Nanobody substitutions against a PARP catalytic domain-containing protein

Our target is a PARP catalytic domain-containing protein from Otophysi, possibly just one domain of it: FIMWAEDDLGPPGVPSLESRSEPAEGKVYRMYHGTSRSAAESIMAHGFSQSADGMLGRGVYLSRDLNKASRYPLNLPENQRVVLRVKVNVGRVKKIDRQGHPLQRSWHDHGYDTAWCPPECGMVPSGLEEDCVWDPNRIQVIDVKPKIQDPYVKI

Our starting binder is this nanobody: QVQLQESGGGLVQAGGSLRLSCAASGSISSSDSMGWYRQAPGKEREFVAGIVGDDLTVYADSVKGRFTISRDNAKNTVYLQMNSLKPEDTAVYYCAVRRSLGQFGPFKNPSSMDYWGQGTQVTVSS

The two are predicted to dock like this:
């Protein structure tokens, strides 16, 4: 498990969303992105880039779960990992709750701005929720949360 | 409401150093981002350096390795240490703050910043 050096206190006016809750259309929510320090620097300067090949297709992959985000990237030393806390304007949201869902990789072509994979639906090996946002301009970094290495994972 | 006041600008010979300071009045959270921008005559304002939290720093390629941004949250102050100055660094330098709940966008886009200082002139002579 991993414990954070500071509690996640969520800034005023940017609500957090528990992993099982569907985001409301057009709202702004707090989410997390685990990445390298060098990638975080590029994101701050230039903005996010879409992943081409994730489970939900093209987009920027985010998590509402701080502990999930803190595990990535798995292949880096802990002192090179950072978690970016972001706000995201979710736009129109599509729930993708099973493998083989008809819109699993085409939700954006059908007018959605964000795809959401609920926890425990058999799509993500960890069982944790996942959000995929098409337009990087919907995402703004609020701050960075360094972590203290710990075998325990808490929220 | 935030008001920003830059200081430390001036005339310096190429190869020299300057340290800019920006004092903020009003409430600034450790979650807010702070940055430095510059504008040379006839050019658009461009990103120089930014800082998120205490230790995530970001630099434009043209200044990386020569300039250092830092902040002192107790004094509500952000600094820009500028070393190995070149004539191309001549510009008005602006301090800026972005609220965690403010504008969207990357540092390279000046419209992502919520508050601006009045600017301080840096002139680098050859």
């Amino acid at each position: 498990f991993i414990m954070w050096a500071e509690d996640d206190l969520g800034p005023p006016g940017v609500p957090s969303l528990e992993s099982r809750s569907e985001p409301a259309e057009g709202k702004v929510y707090r989410m997390y992105h685990g990445t390298s320090r060098s990638a975080a620097e590029s994101i701050m300067a230039h903005g996010f880039s879409q992943s081409a090949d994730g489970m939900l297709g093209r987009g920027v992959y985010l998590s509402r779960d701080l502990n999930k985000a803190s595990r990535y990237p798995l292949n880096l030393p802990e002192n090179q990992r950072v978690v970016l806390r972001v706000k995201v304007n979710v736009g129109r949201v599509k729930k993708i709750d099973r493998q083989g869902h008809p819109l699993q990789r085409s939700w954006h072509d059908h007018g959605y701005d964000t795809a959401w994979c609920p926890p425990e639906c058999g799509m993500v090996p960890s069982g944790l929720e996942e959000d995929c946002v098409w337009d990087p301009n919907r995402i703004q970094v609020i701050d960075v949360k360094p972590k203290i290495q710990d075998p325990y994972v808490k929220i | 409401q935030v008001q920003l006041q830059e200081s430390g600008g001036g005339l310096v010979q190429a190869g020299g150093s300057l340290r800019l300071s920006c004092a903020a009045s009003g409430s600034i959270s450790s979650s807010d981002s702070m940055g430095w921008y510059r504008q040379a005559p006839g050019k658009e304002r461009e990103f120089v350096a930014g800082i998120v939290g205490d230790d995530l720093t970001v630099y434009a390629d043209s200044v990386k390795g020569r300039f250092t941004i830092s902040r002192d949250n107790a004094k509500n102050t952000v600094y820009l240490q500028m070393n190995s100055l070149k004539p191309e660094d001549t510009a008005v330098y602006y301090c800026a703050v972005r609220r965690s709940l403010g504008q969207f966008g990357p540092f390279k886009n000046p419209s992502s910043m919520d508050y601006w200082g009045q600017g301080t002139q840096v002139t680098v002579s050859s």

The site combines the target's helix around Met44 with strands carrying Lys87 and Ile139 through Val144. The nanobody meets it with CDR2 and CDR3. We number both chains sequentially, without an antibody scheme. Every structure and effect here comes from computational prediction rather than measurement.

We begin in CDR2 with V52Y and T57K. Val52 rests against the target's Met44 and Asp143, while Thr57 grazes its Glu41. The pair is expected to reduce affinity sharply. No reliable pose emerges, though tyrosine may be too large here.

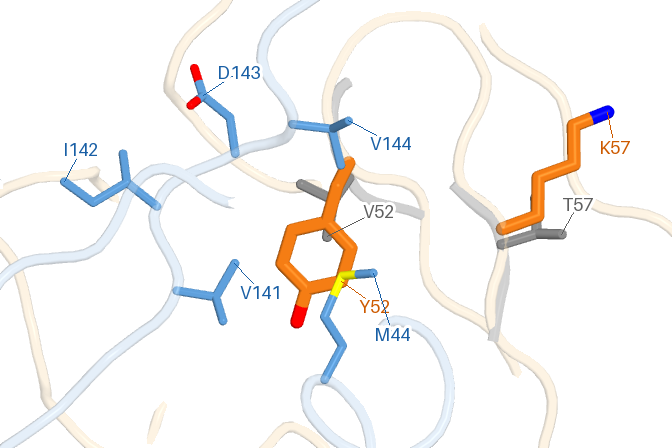
V52Y and T57K near target Met44 and Asp143, with old side chains gray, new ones orange and target residues blue. Each close-up shows one of several predicted models, with close polar atoms joined by dashes; some don't hold up in repeat predictions, and the text doesn't count them.

Back on the starting sequence, P106E replaces a CDR3 proline lying against the target's His46 and Gly47. Predicted affinity is reduced. The binder's placement becomes uncertain, perhaps because proline's ring helps shape the loop.

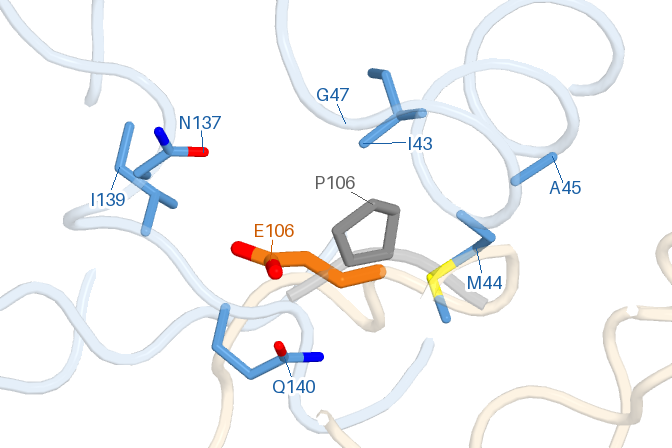
P106E overlaid on the earlier pose, near target Ala45 and Gly47.

Next come V58T and S100F. Val58 touches the target's Glu41, Met44 and Ala45, and Ser100 hydrogen-bonds through its backbone to target Lys87. This design is expected to enhance affinity and becomes the running best. Those contacts persist, Thr58 adds a hydrogen bond to Glu41's backbone, and Phe100 settles against the target's hydrophobic Pro11, Val14 and Ile142. Either addition could explain the gain.

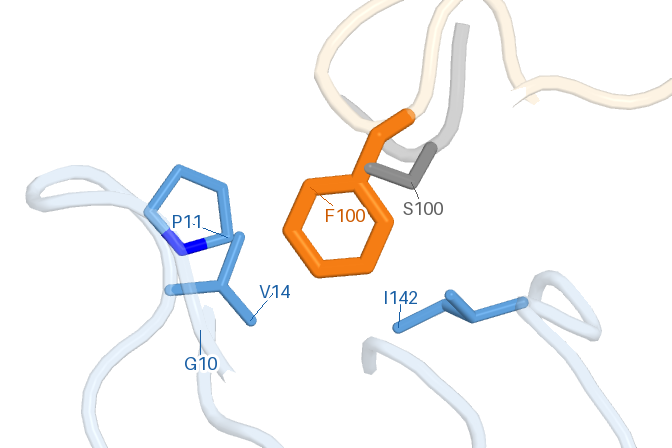
S100F beside target Pro11, Val14 and Ile142.

On that background, V52F alone replaces the valine facing target Met44 and Asp143. We expect a large reduction in affinity. There is no dependable pose, and the similar result with tyrosine suggests too little room for a ring.

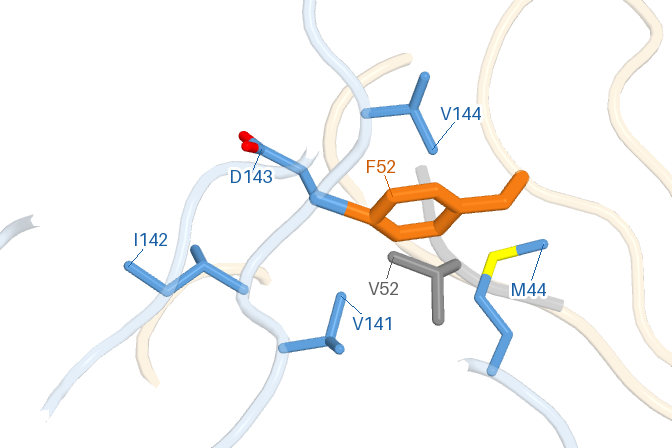
V52F beside target Met44 and Asp143.

Now take T58V with K108R. Thr58 bonds to target Glu41, while Lys108 lies along the target's Ala45 and His46, pairing backbones with Ala45. Expected affinity is greatly reduced, and the pose is unresolved. Losing threonine's hydroxyl may contribute, but we cannot separate that from adding arginine.

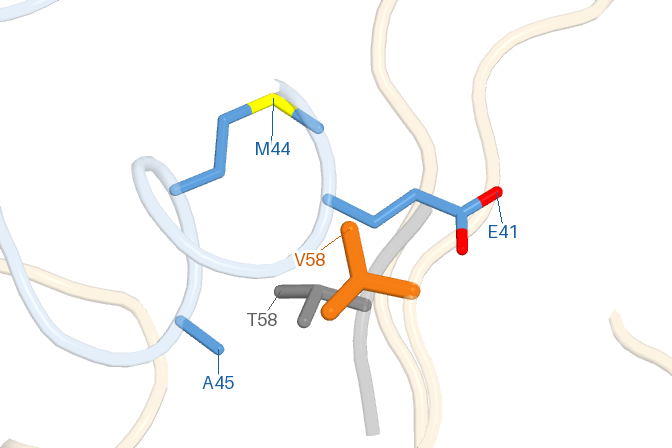
T58V beside target Glu41, Met44 and Ala45.

The next design combines D54G, Q103G and F104W. Asp54 has no consistent partner, Gln103 skims target Lys87 and Gln140, and Phe104 sits among the target's Lys87, Arg138, Ile139 and Gln140. Together they are expected to enhance affinity, so all three carry forward. Trp104 keeps that packing and hydrogen-bonds to target Asn137's backbone, which phenylalanine's ring cannot do. The binder's Gly53 gains a backbone bond with target Val144, possibly helped by a more flexible neighbor. Meanwhile, binder Arg98 loosens from Gln140, and binder Gly102 loses its bond to Lys87. No single substitution can claim the credit.

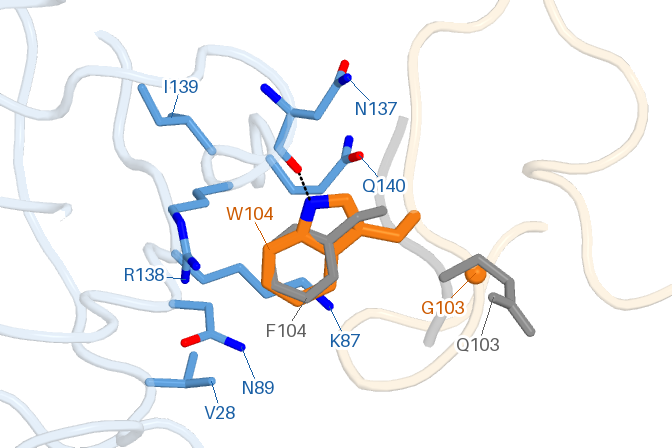
F104W and Q103G near target Lys87, Asn137, Arg138 and Gln140.

Consider G54W, L56V and W104L. Gly54 brushes target Val144, Leu56 meets the target's Arg37, Met44 and Val144, and Trp104 holds the contacts just described. The prediction is a steep reduction in affinity, with no trustworthy pose. Smaller side chains at 56 and 104 may leave gaps, and tryptophan at 54 may strain the loop.

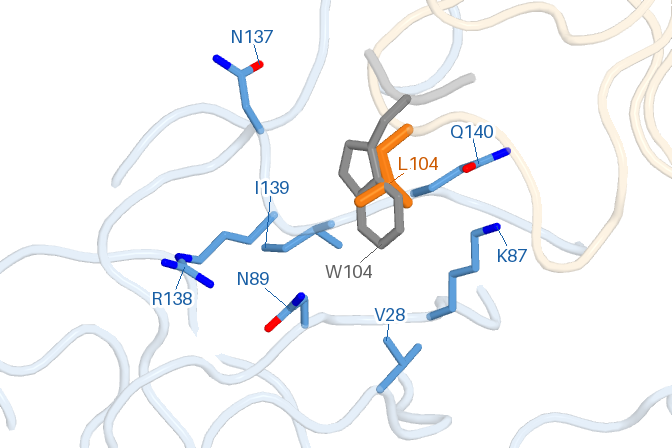
W104L near target Lys87, Asn137 and Gln140.

G53V, G105T and P106Y involve both loops. Gly53 and Gly105 bond through their backbones to target Val144 and Gln140 respectively, and Pro106 touches target His46 and Gly47. This combination is expected to reduce affinity severely. Without a settled pose, we can only suspect that the loops need the backbone shapes glycine and proline allow.

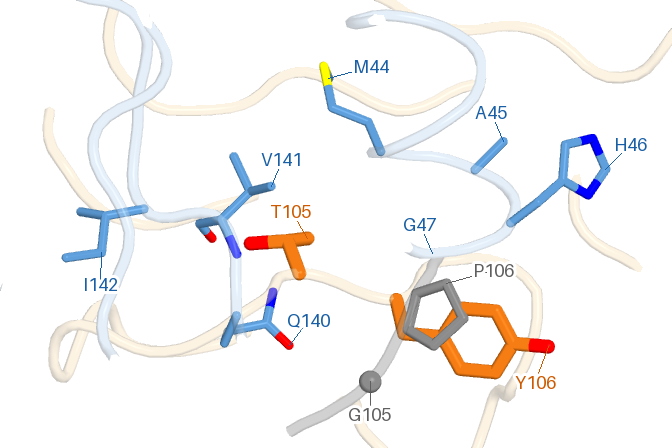
P106Y and G105T overlaid on the earlier pose, near target His46, Gly47 and Gln140.

What about S33V with G105L? Ser33, in CDR1, just reaches target Ile142, and Gly105 bonds to target Gln140. Predicted affinity is much reduced, and the placement is unreliable. Both designs replacing Gly105 fare badly, hinting at tight space, although neither isolates it.

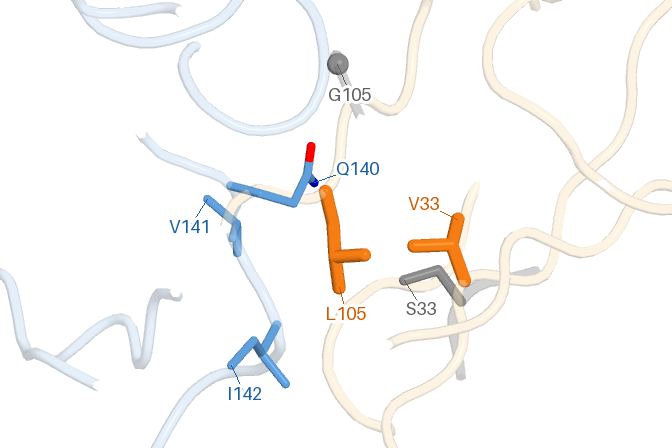
G105L and S33V overlaid on the earlier pose, beside target Gln140 through Ile142.

G102S changes a CDR3 glycine in glancing contact with target Lys87. It is expected to enhance affinity and joins the running best. Serine itself still hardly touches Lys87, but the backbones of binder Leu101 and Gly103 now hydrogen-bond to that lysine. The benefit is probably indirect, through loop shape.

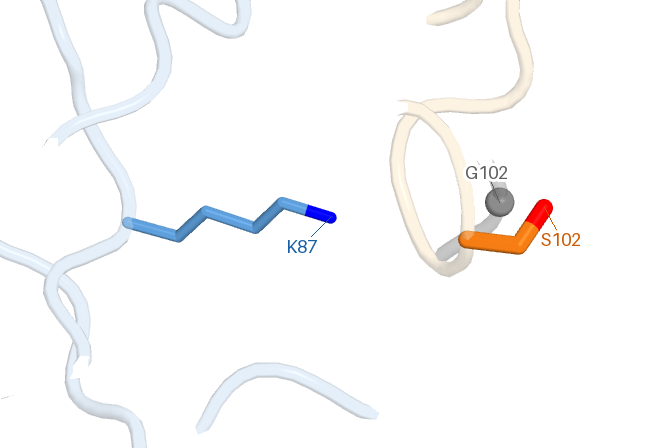
G102S beside target Lys87.

We return to CDR2 for G53F and L56E. Gly53 pairs backbones with target Val144, and Leu56 leans on the target's Arg37, Met44 and Val144. Here we expect strongly reduced affinity. The pose is uncertain, but phenylalanine could obstruct the pairing, and glutamate would bring charge to a largely nonpolar patch.

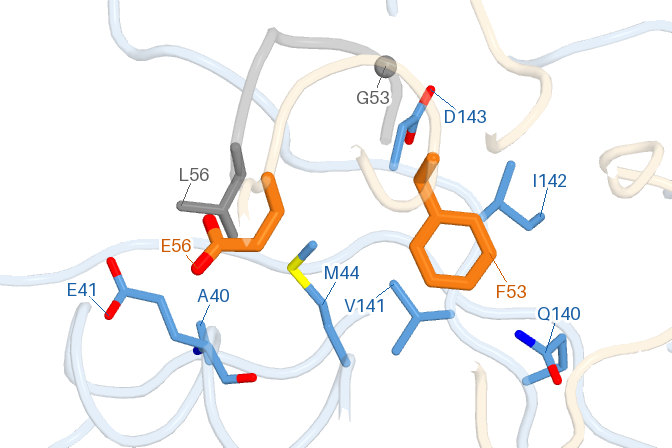
L56E and G53F overlaid on the earlier pose, near target Glu41, Met44 and Asp143.

T58A and F100R replace the threonine bonded to target Glu41 and the ring covering target Pro11, Val14 and Ile142. A large reduction in affinity is predicted. Ala58 loses Glu41. Arg100 forms a salt bridge with target Asp143, but gives up Val14 and the Lys87 bond and approaches the target's positive Arg85. Binder Phe47 picks up target Ala45, while binder Gly53 and Leu101 lose their holds on target Val144 and Gly13. Repulsion and lost contacts plausibly outweigh the gains.

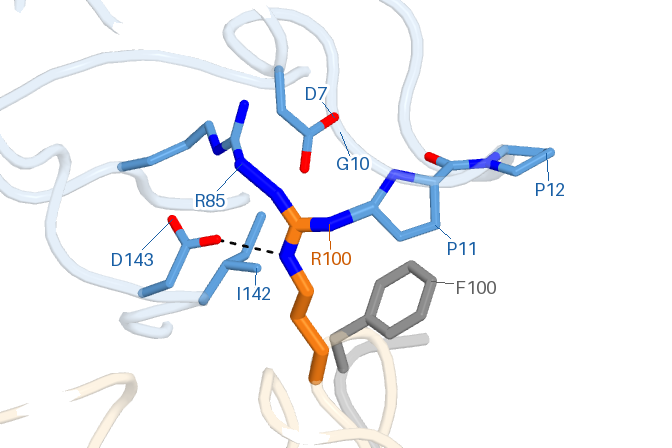
F100R among target Pro11, Arg85, Ile142 and Asp143.

In CDR3, R98G accompanies P106S. Arg98 lightly touches target Gln140 and Val141, and Pro106 rests on target His46 and Gly47. The pair is expected to reduce affinity greatly. No clear pose results. As with P106E, losing proline's rigidity may matter, though Gly98 could also loosen the loop.

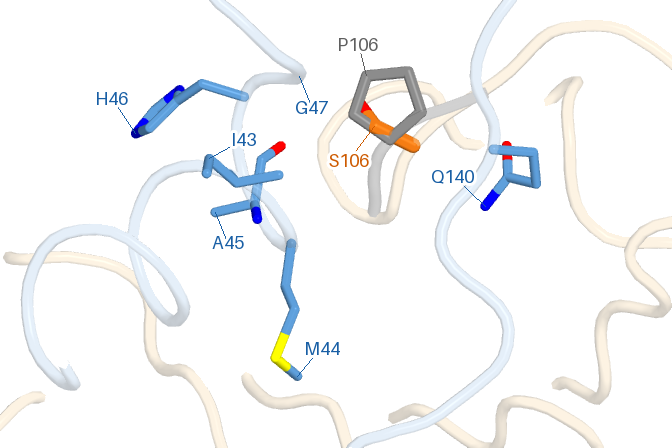
P106S overlaid on the earlier pose, near target His46 and Gly47.

Then we have S31R, L56Y and F100I. Ser31 skirts the target's Pro11, Arg85, Ile142 and Asp143, Leu56 contacts its Met44 patch, and Phe100 covers its Pro11 patch. Expected affinity is sharply reduced. With no credible pose, contacts cannot tell us which substitution is responsible.

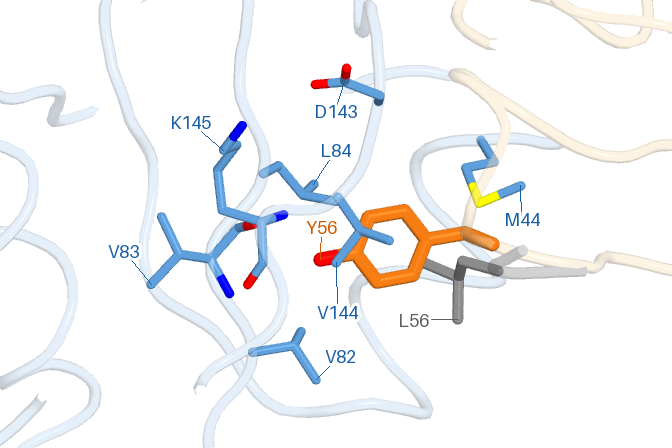
L56Y overlaid on the earlier pose, near target Met44 and Val144.

S33R and G53A alter the serine grazing target Ile142 and the glycine bonded to target Val144. This design is expected to reduce affinity by a wide margin. The binder shifts, leaving Arg33 and Ala53 only faintly touching target Val141 and Val144. Its Trp104 gains Val141, but its Val52 leaves target Asp143, and its Phe100 loses target Val14 and the Lys87 bond. Either added side chain might push the binder off the strand.

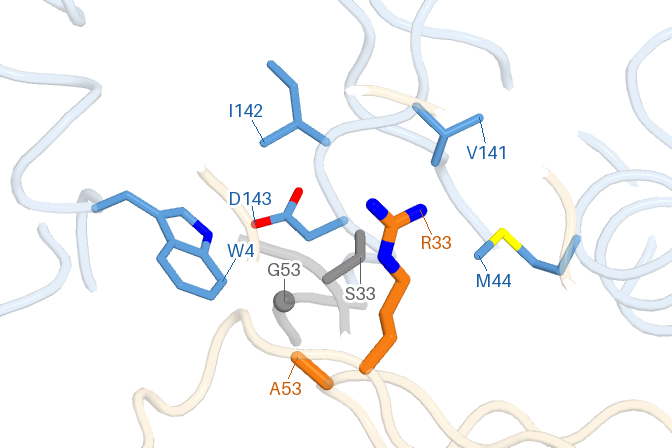
G53A and S33R near target Met44 and Val141 through Asp143.

The best design overall therefore carries D54G, V58T, S100F, G102S, Q103G and F104W. Its interface is confidently modelled, and its expected affinity is greatly enhanced over the start.

Here is its sequence: QVQLQESGGGLVQAGGSLRLSCAASGSISSSDSMGWYRQAPGKEREFVAGIVGGDLTTYADSVKGRFTISRDNAKNTVYLQMNSLKPEDTAVYYCAVRRFLSGWGPFKNPSSMDYWGQGTQVTVSS

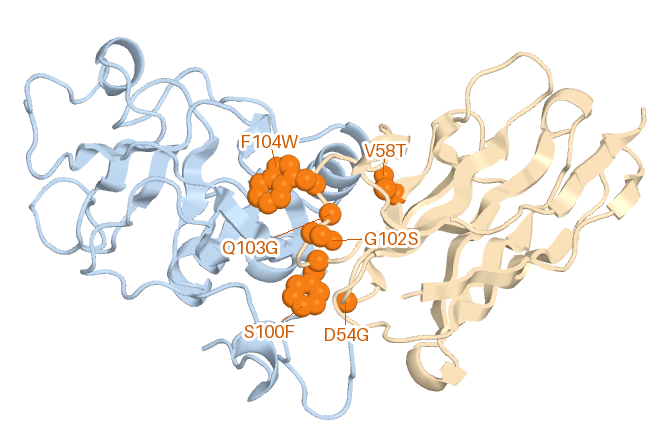
The final complex, with the target pale blue, the binder pale orange and side chains differing from the start as orange spheres.

So what does this target want? In CDR2, the predictions favor modest side chains around target Met44: valine at 52, leucine at 56 and a hydrogen-bonding threonine at 58. In CDR3 they favor aromatics, with Phe100 on the hydrophobic patch and Trp104 bonding to target Asn137.

Much of the remaining interface uses the binder's backbone, including that of Phe107 and Lys108 along the target helix. The predictions accordingly favor preserving loop shape, with glycines at 53 and 105, serine at 102 and proline at 106. They disfavor rings at 52, added bulk at 53 or 105, and charge at 56, 100 or 106. Only positions 52, 102 and 106 are tested alone, so the other preferences remain inferences from combined substitutions.